Q: The target is phosphatidylethanolamine-binding protein from Ruminococcus.

Target sequence: MDIKRPAALLCSAFMLYIGTACSQQADKQESISSAVSDTFSYVFDFSDFKEFELSSSDLHDGVWDTVITKTANGSNRSPQLSWAPVEGAGCYAIFMVDTTAGNWLHWKSVSEGETELPAGWAPENEYKGPYPPSGTHNYEVYVFAMKQAPERIKGGFDASNEKMYDFMKELDGDGGNIISYGHILGTYTHGD

Starting minibinder: LAEELKKEADKAIKAYREAQKEKAAAGGGASKELIEREKDLKTELHELKDISNMAADKLTDPAQEKEKQKLYKLRDMIKAELGPDIGH

Predicted structure:
Amino acid sequence: MDIKRPAALLCSAFMLYIGTACSQQADKQESISSAVSDTFSYVFDFSDFKEFELSSSDLHDGVWDTVITKTANGSNRSPQLSWAPVEGAGCYAIFMVDTTAGNWLHWKSVSEGETELPAGWAPENEYKGPYPPSGTHNYEVYVFAMKQAPERIKGGFDASNEKMYDFMKELDGDGGNIISYGHILGTYTHGD
Amino acid sequence: LAEELKKEADKAIKAYREAQKEKAAAGGGASKELIEREKDLKTELHELKDISNMAADKLTDPAQEKEKQKLYKLRDMIKAELGPDIGH
């Protein structure tokens, strides 16, 4: 008899009933219809955390500059980022995720104190620029201010990570490790 | 370090291949548990590939060149298991 903490079974029930928010059960018991309308562009919900302003000089009118991309006209360099130092932060986790392509993880880095990252700050083994095969993709940047770095930051670099939202939530540890976060949504279109 | 990572990678590759075989045998009727397990194993392999690559990149002493190349070889072995990338 398997131990009946069958995580897989419980996870399945969770996935089925937590479902999906925007997918098809937008009938909304809680103010869902309003939330669906207002948060339709959000794949990940961190609204329970304080948010800080995150900015980039490589983002213009919601569109990433070609220079950060892996396209023929790009340089495959990480975007410049700036945010204000967060009180109590021991480090910052930085992600870029293509939320339109199975949560493809383009950037996974840790800053040990820097809150102004120059263009190209990330090493090549931590950043791979946008390269959408067709259409317009969303390349969302998250920065998490953390009290301390976890032993493991989950997510395979330059690969699809359907559970990326869960992996980011796990940065909070037993609770309280995430102090606040920043978020940028930018797009890039094939052919730009 | 390379030998420890290789032990973990070999174990994960074996489990991944077993999950892929079991999923294929189910012919589209694979349980959600099996699908989720395959996804978790794929993520673990990507992380092991990343760790191997980053550990090799950090070895800059010429005396460490042999260990560095072992780590790159492990990275490449894992990448081969995962298959080619497609642009995103």
């Amino acid at each position: 008899m398997d131990i009946k903490r069958p995580a897989a079974l419980l996870c399945s029930a969770f996935m089925l009933y937590i479902g999906t928010a925007c997918s098809q059960q937008a009938d909304k018991q809680e103010s869902i219809s309003s939330a669906v309308s207002d948060t339709f562009s959000y794949v990940f919900d961190f609204s329970d955390f304080k948010e800080f302003e995150l900015s980039s000089s490589d983002l213009h009118d919601g569109v990433w500059d070609t220079v950060i991309t892996k396209t023929a006209n790009g340089s495959n360099r990480s975007p410049q980022l700036s945010w204000a130092p967060v009180e109590g932060a021991g480090c910052y986790a930085i992600f870029m995720v293509d939320t339109t392509a199975g949560n493809w993880l383009h950037w996974k880095s840790v800053s040990e104190g820097e809150t102004e990252l120059p263009a190209g700050w990330a090493p090549e083994n931590e950043y791979k620029g946008p390269y959408p095969p067709s259409g317009t993709h969303n390349y969302e940047v998250y920065v998490f201010a953390m009290k301390q770095a976890p032993e493991r930051i989950k997510g395979g670099f330059d690969a699809s990570n359907e559970k990326m939202y869960d992996f980011m939530k796990e940065l909070d540890g037993d609770g309280g490790n995430i102090i606040s976060y920043g978020h940028i949504l930018g797009t890039y279109t094939h052919g730009d | 370090l390379a030998e420890e990572l290789k032990k973990e990678a070999d174990k994960a590759i074996k489990a991944y291949r077993e999950a892929q075989k079991e999923k294929a045998a189910a012919g589209g009727g694979a349980s959600k548990e099996l699908i989720e397990r395959e996804k978790d194993l794929k993520t673990e392999l990507h992380e092991l590939k990343d760790i191997s690559n980053m550990a090799a990149d950090k070895l800059t002493d010429p005396a460490q060149e042999k260990e560095k190349q072992k780590l790159y070889k492990l990275r490449d072995m894992i990448k081969a298991e995962l298959g080619p990338d497609i642009g995103h």

A: The structures and the effect of every edit come from computational predictions, not from measurements.

Q: Is predicted binding to the target diminished in the N53Q, D57P variant?

A: Yes, greatly, and the starting design remains the incumbent. In the binder's second helix, Asn53 only grazes the target's Asn125, while Asp57 hydrogen-bonds to it. The variant has no reliable placement on the target. Proline cannot make that side-chain bond and tends to break helices, so it is the likelier culprit, though the edits are not separated.

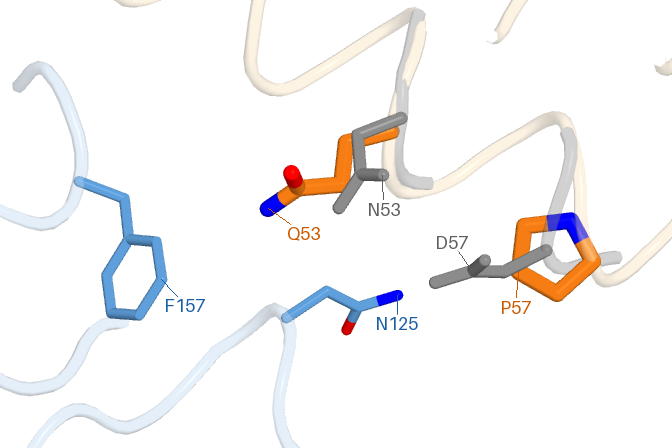
N53Q and D57P overlaid on the earlier pose near target Asn125 and Phe157, with old side chains gray, new ones orange and target residues blue. Each close-up shows one of several predicted models, with close polar atoms joined by dashes; only those that persist from model to model count as bonds in the text.

Q: Is the A25E, T43F variant predicted to strengthen or weaken binding?

A: Predicted to weaken it severely. Binder Ala25, in the first helix, has no lasting target contact, but Thr43, in the second, rests against the target's Phe167. No dependable complex emerges after the edits, perhaps because phenylalanine is too bulky for the space threonine fills.

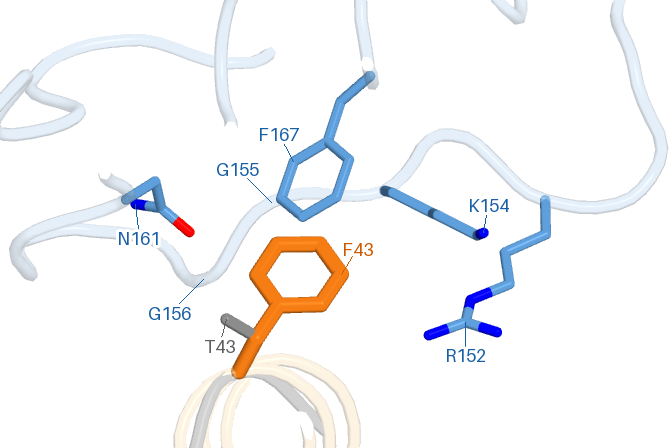
T43F overlaid on the earlier pose, with target Arg152, Asn161 and Phe167.

Q: What's the predicted binding outcome of E36W with H88W?

A: A large reduction. Binder Glu36, in the second helix, forms a salt bridge with target Lys163. The binder's last residue, His88, lies against target Ala101 and Trp104, and its backbone hydrogen-bonds to His106, Tyr131 and Tyr139. The variant's placement is uncertain, which could reflect the lost charge pair, crowding at the tail, or both.

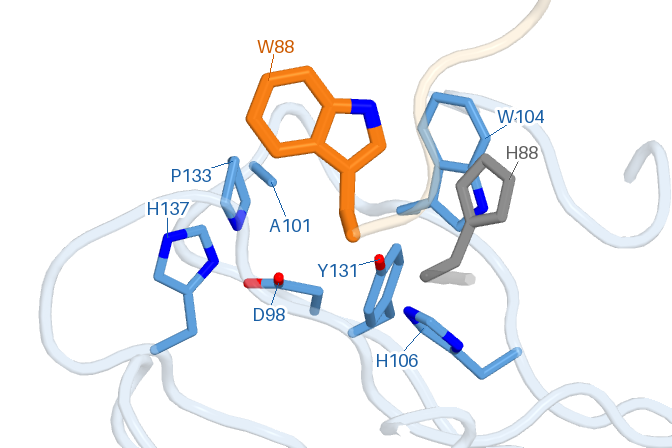
H88W among target Ala101, Trp104, His106 and Tyr131.

Q: Would G87P with H88Q be a gain or a loss for predicted binding?

A: A large gain, and this variant becomes the incumbent. In the binder's tail, Gly87 only brushes target Tyr131 and Pro133, whereas Pro87 packs against Tyr131. Gln88 keeps histidine's contacts except the bond to target His106, and adds Pro133, which binder Ile86 also meets as the pose shifts. Proline may stiffen the tail while giving the aromatic ring a nonpolar partner, but neither edit can be credited alone.

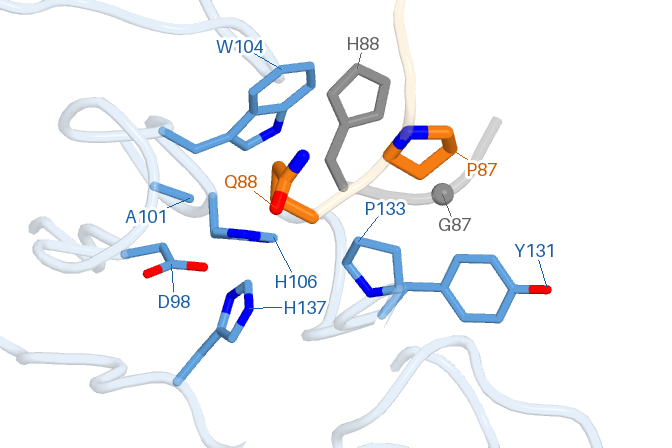
G87P and H88Q with target Trp104, Tyr131 and Pro133.

Q: What's the verdict on E47H with M54S?

A: Unfavourable, with much weaker predicted binding. Binder Glu47, midway along the second helix, makes a salt bridge with target Arg152 and hydrogen-bonds to Tyr17 and the Gly155 backbone. Farther along, binder Met54 leans on target Asn125. The variant finds no convincing fit, plausibly because histidine lacks the negative charge and serine lacks methionine's reach.

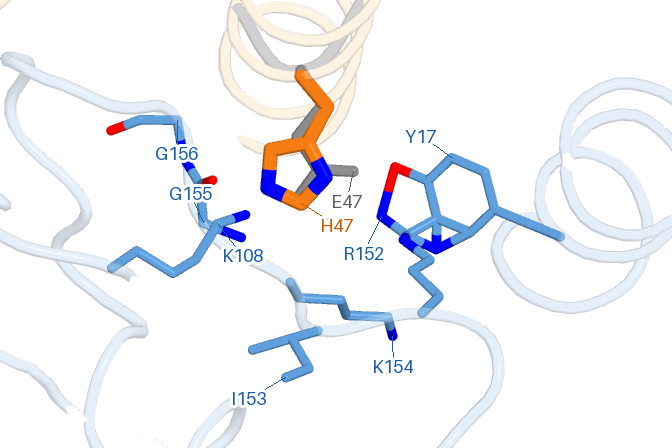
E47H overlaid on the earlier pose, with target Tyr17, Arg152 and Gly155.

Q: Is modelled binding diminished in the E33Q, D50I variant?

A: Yes, sharply. Binder position 33, in the second helix, makes no persistent contact either way. Binder Asp50 sits against target Phe157 and hydrogen-bonds to its backbone, while Ile50 meets target Ala101 in a different binding arrangement. Isoleucine's side chain cannot accept a hydrogen bond, which may explain the move.

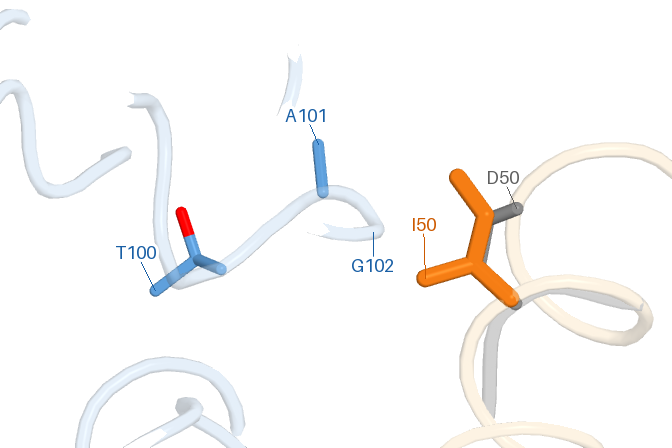
D50I with the old binder overlaid on the new pose, near target Thr100, Ala101 and Gly102.

Q: Is the K39N, N53L variant predicted to strengthen or weaken binding?

A: Predicted to weaken it. Binder Lys39, in the second helix, packs against target Glu162 and forms a salt bridge with it; the shorter, neutral Asn39 offers only a hydrogen bond. Binder position 53 still just skims target Asn125. The pose shifts, and binder Lys49 loses its hydrogen bond to the target's Phe157 backbone. The reduced contact with Glu162 may contribute.

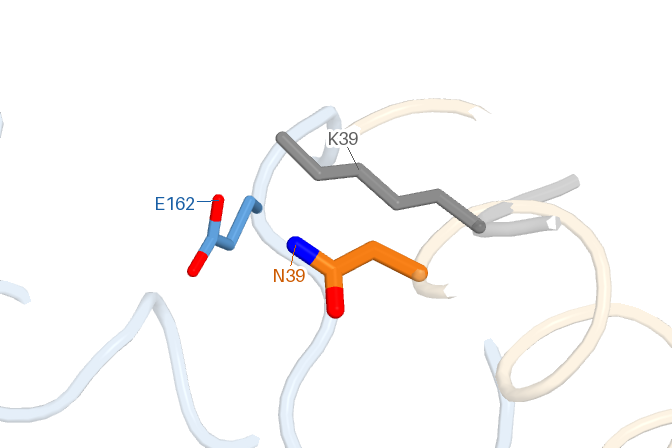
K39N beside target Glu162.

Q: What's the computed binding outcome of E44L with Q88H?

A: A steep reduction. Binder Glu44, in the second helix, hardly reaches target Tyr17, while Gln88 nestles against target Ala101, Trp104 and Pro133. The variant has no trustworthy pose. This could reflect a preference for glutamine, but the starting design docks with histidine there, so E44L may share the blame.

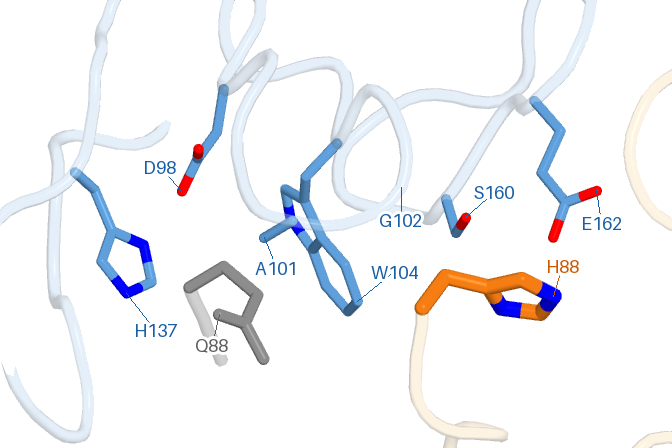
Q88H overlaid on the earlier pose, with target Ala101, Trp104 and His137.

Q: Would E47D with Q88D be a gain or a loss for predicted binding?

A: A heavy loss, with no well-defined complex. Aspartate keeps the charge of binder Glu47 but is one carbon shorter, so it may fail to reach both Arg152 and Gly155 on the target. At binder position 88 it brings extra negative charge near target Asp98, another possible cost.

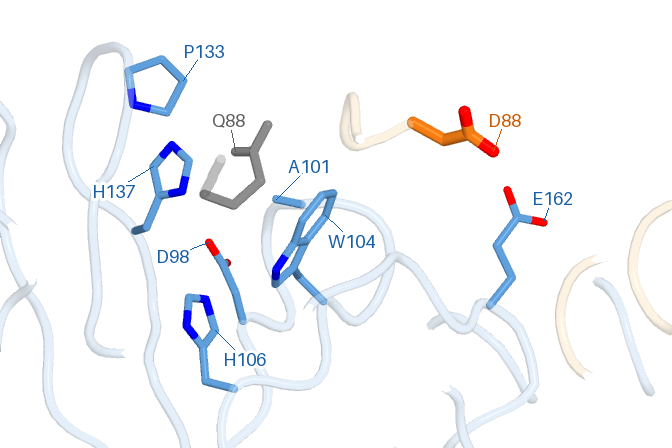
Q88D overlaid on the earlier pose, with target Asp98, Ala101 and Trp104.

Q: What's the verdict on E36D with D50M?

A: Unfavourable: predicted binding is far weaker, and the binder's position is unresolved. Shortening binder Glu36 may strain its salt bridge with target Lys163. Methionine, like isoleucine, is a poor substitute for binder Asp50 as a hydrogen-bond partner for the target's Phe157 backbone.

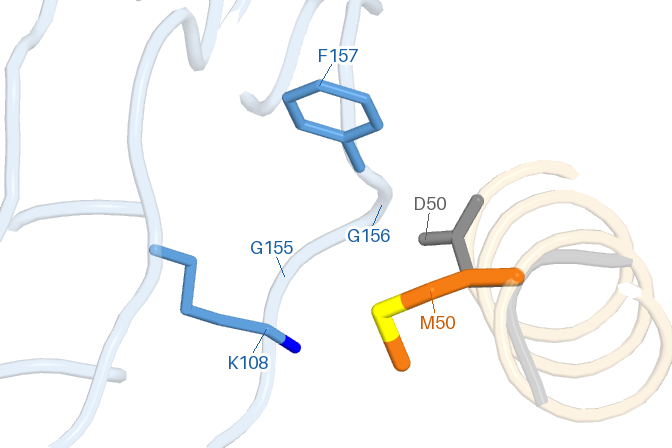
D50M overlaid on the earlier pose, with target Gly155, Gly156 and Phe157.

Q: Is predicted binding diminished in the D40P, E47D variant?

A: Yes, by a wide margin. Binder Asp40 and Glu47 form salt bridges with target Lys163 and Arg152, respectively, and the variant cannot be placed with confidence. Proline removes one charge and may distort the second helix, while aspartate again shortens the reach of position 47. Either could be responsible.

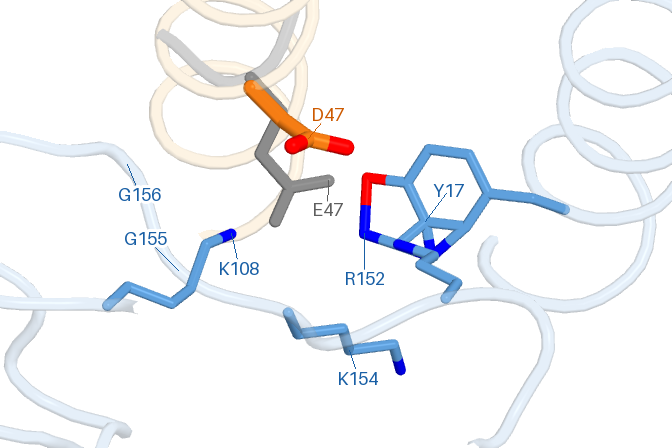
E47D overlaid on the earlier pose, with target Tyr17, Arg152 and Gly155.

Q: Is the K39R, Q88F variant predicted to strengthen or weaken binding?

A: Predicted to weaken it greatly, leaving no reliable pose. Arginine could in principle preserve the salt bridge from binder position 39 to target Glu162. Suspicion therefore falls more on binder Phe88, whose ring may not fit where glutamine sits beside target Trp104 and Pro133.

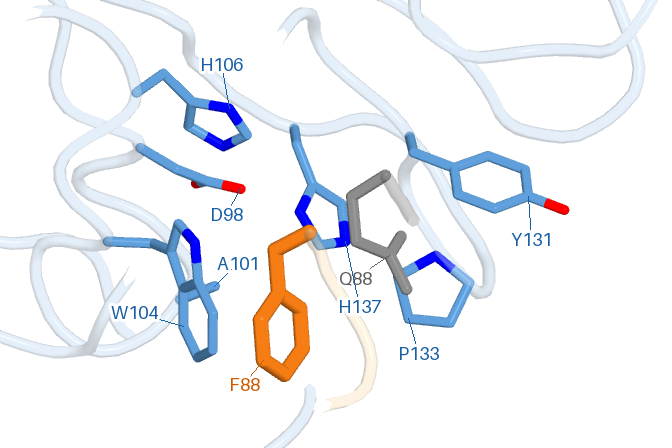
Q88F among target Ala101, Trp104, Tyr131 and Pro133.

Q: What's the predicted binding outcome of K39I with D85S?

A: An improvement, and both edits join the incumbent. Binder Ile39 gives up lysine's salt bridge but still lies against target Glu162 and now also Phe40, a natural partner for a nonpolar side chain. In the shifted pose, binder Lys42 takes over the bridge to Glu162 and hydrogen-bonds to target Ser160. In the tail, Asp85 rests on target Trp104, which Ser85 only grazes. Added packing with a replacement charge pair may explain the gain, though the serine could also contribute.

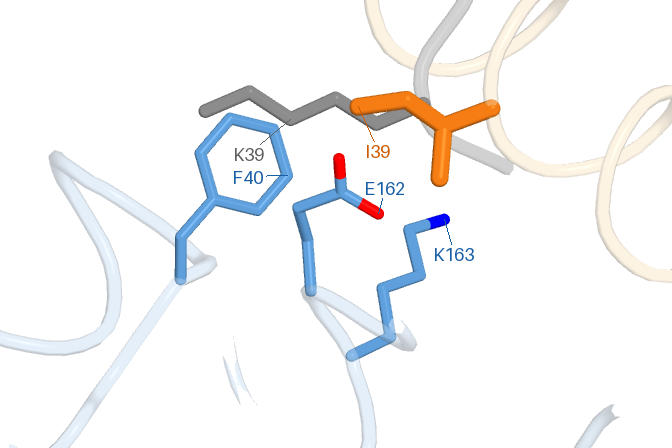
K39I with target Phe40, Glu162 and Lys163.

Q: Would L5Y with L48I be a gain or a loss for modelled binding?

A: Neither one, so the incumbent stays. Binder Leu5, in the first helix, touches target Ile3, a contact Tyr5 does not keep. Binder position 48 has no regular target partner in either form. The pose shifts and binder Lys49 loses its bond to target Phe157, suggesting that both lost contacts are dispensable.

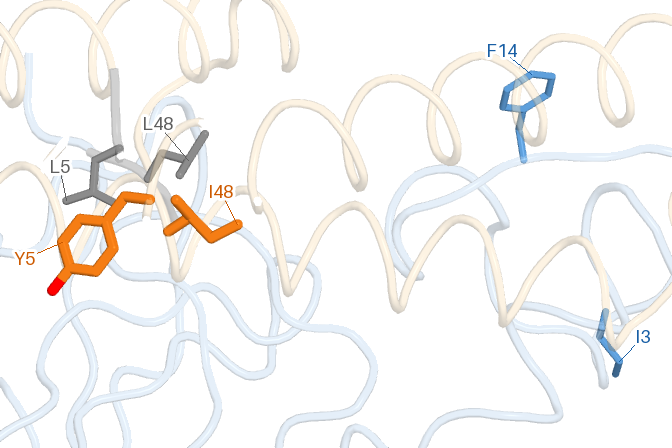
L5Y and L48I with target Ile3 and Phe14.

Q: What's the verdict on E47I with Q88F?

A: Unfavourable, with far weaker predicted binding and no credible docking. Isoleucine cannot reproduce the polar bonds from binder Glu47 to target Arg152 and Gly155. Phenylalanine again puts a large ring at the binder's tip, where glutamine fits against target Trp104. Both edits are plausible causes.

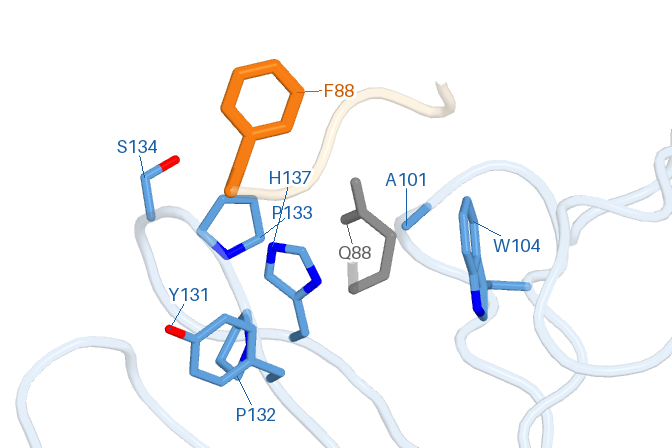
Q88F overlaid on the earlier pose, with target Trp104, Tyr131 and Pro133.

Q: Is computed binding diminished in the E36W, T43W variant?

A: Yes, drastically. In this incumbent, binder Glu36 touches and hydrogen-bonds to target Thr39 as well as pairing with Lys163, and binder Thr43 still meets target Phe167. The variant's placement is unclear. As with the earlier aromatic edits at these positions, lost charge and excess bulk are reasonable suspects.

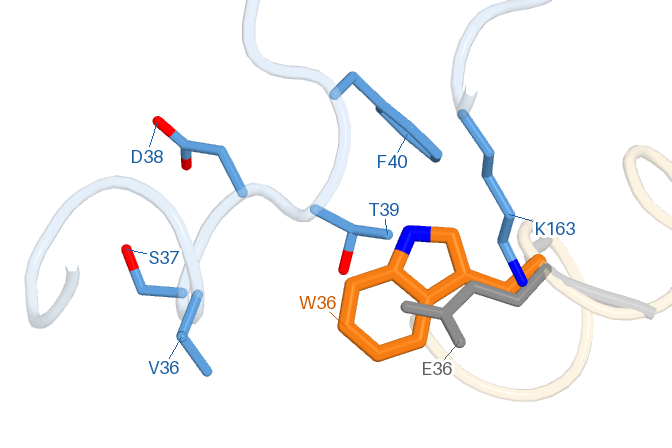
E36W overlaid on the earlier pose, with target Thr39, Phe40 and Lys163.

Q: Is the M54E, Q88H variant predicted to strengthen or weaken binding?

A: Predicted to weaken it. Binder position 54 trades contact with target Asn125 for a salt bridge to Arg152, which binder Ile51 also meets as the pose shifts. Meanwhile binder Glu47 loses its own bridge to Arg152, and binder His46 and Lys49 lose contacts with target Gly156 and Phe157, respectively. His88 keeps the tail's backbone bonds but no longer packs against target Pro133. The new glutamate may be competing for an arginine that already has a partner, though its effect is not isolated.

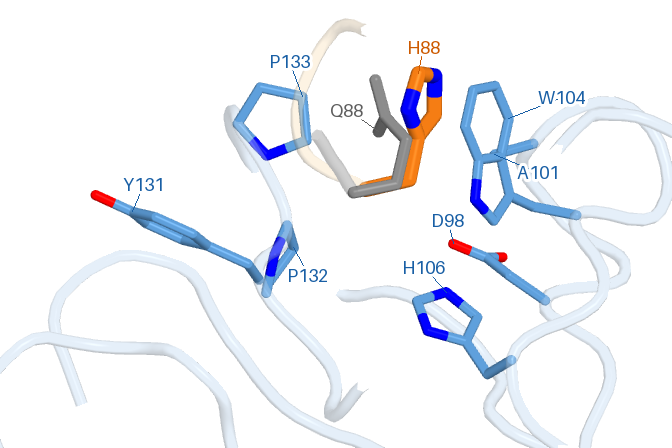
Q88H with the old binder overlaid on the new pose, near target Trp104, Tyr131 and Pro133.

Q: What's the expected binding outcome of H46Y with I86V?

A: A reduction. Binder Tyr46, in the second helix, covers target Gly156 and Ala159 as histidine does, and binder Val86 keeps isoleucine's contact with target Pro133. The pose shifts and binder Lys49 loses its bond to target Phe157, but that also happens in the neutral L5Y, L48I variant. The contacts do not clearly explain this result.

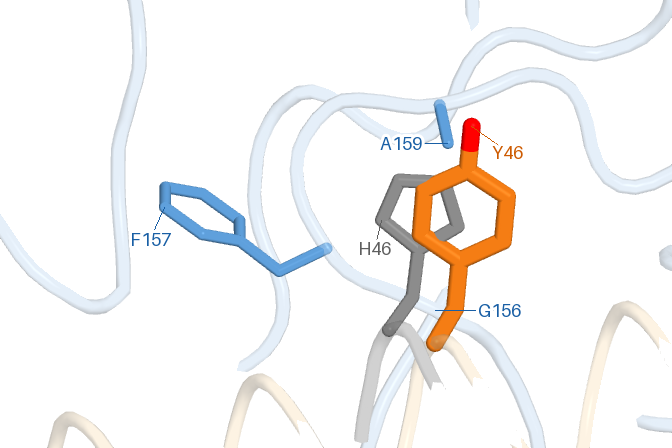
H46Y beside target Gly156, Phe157 and Ala159.

Q: Which design comes out best overall?

A: The incumbent carrying K39I, D85S, G87P and H88Q. Its predicted binding is far better than the starting design's, and its interface is modelled with confidence.

Final sequence: LAEELKKEADKAIKAYREAQKEKAAAGGGASKELIEREIDLKTELHELKDISNMAADKLTDPAQEKEKQKLYKLRDMIKAELGPSIPQ

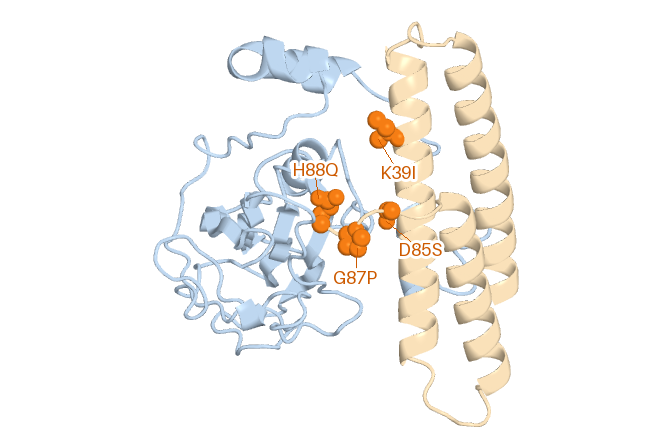
The whole final complex, with the target pale blue, the binder pale orange and the side chains changed by K39I, D85S, G87P and H88Q as orange spheres.

Q: What does this target want from a binder?

A: The predictions favor an interface carried by the binder's second helix and tail. Along the helix, they favor acidic side chains of the right length: Glu36 and Asp40 for target Lys163, Glu47 for target Arg152 and the Gly155 backbone, and Asp50 for the target's Phe157 backbone. Between these, a compact Thr43 suits target Phe167, and His46 lies over target Gly156 and Ala159. Nonpolar Ile39 reaches target Phe40, with binder Lys42 supplying the charge for target Glu162.

In the tail, the favored combination is Ile86, Pro87 and Gln88 against the target's Ala101, Trp104, Tyr131 and Pro133, with the last residue's backbone bonded to target Tyr131 and Tyr139.

The predictions disfavor variants with proline inside the second helix, large aromatics at binder positions 36, 43 or 88, shortened or uncharged replacements for the key acids, or a rival acid at position 54. Because the edits come in pairs, each single-position preference remains an inference.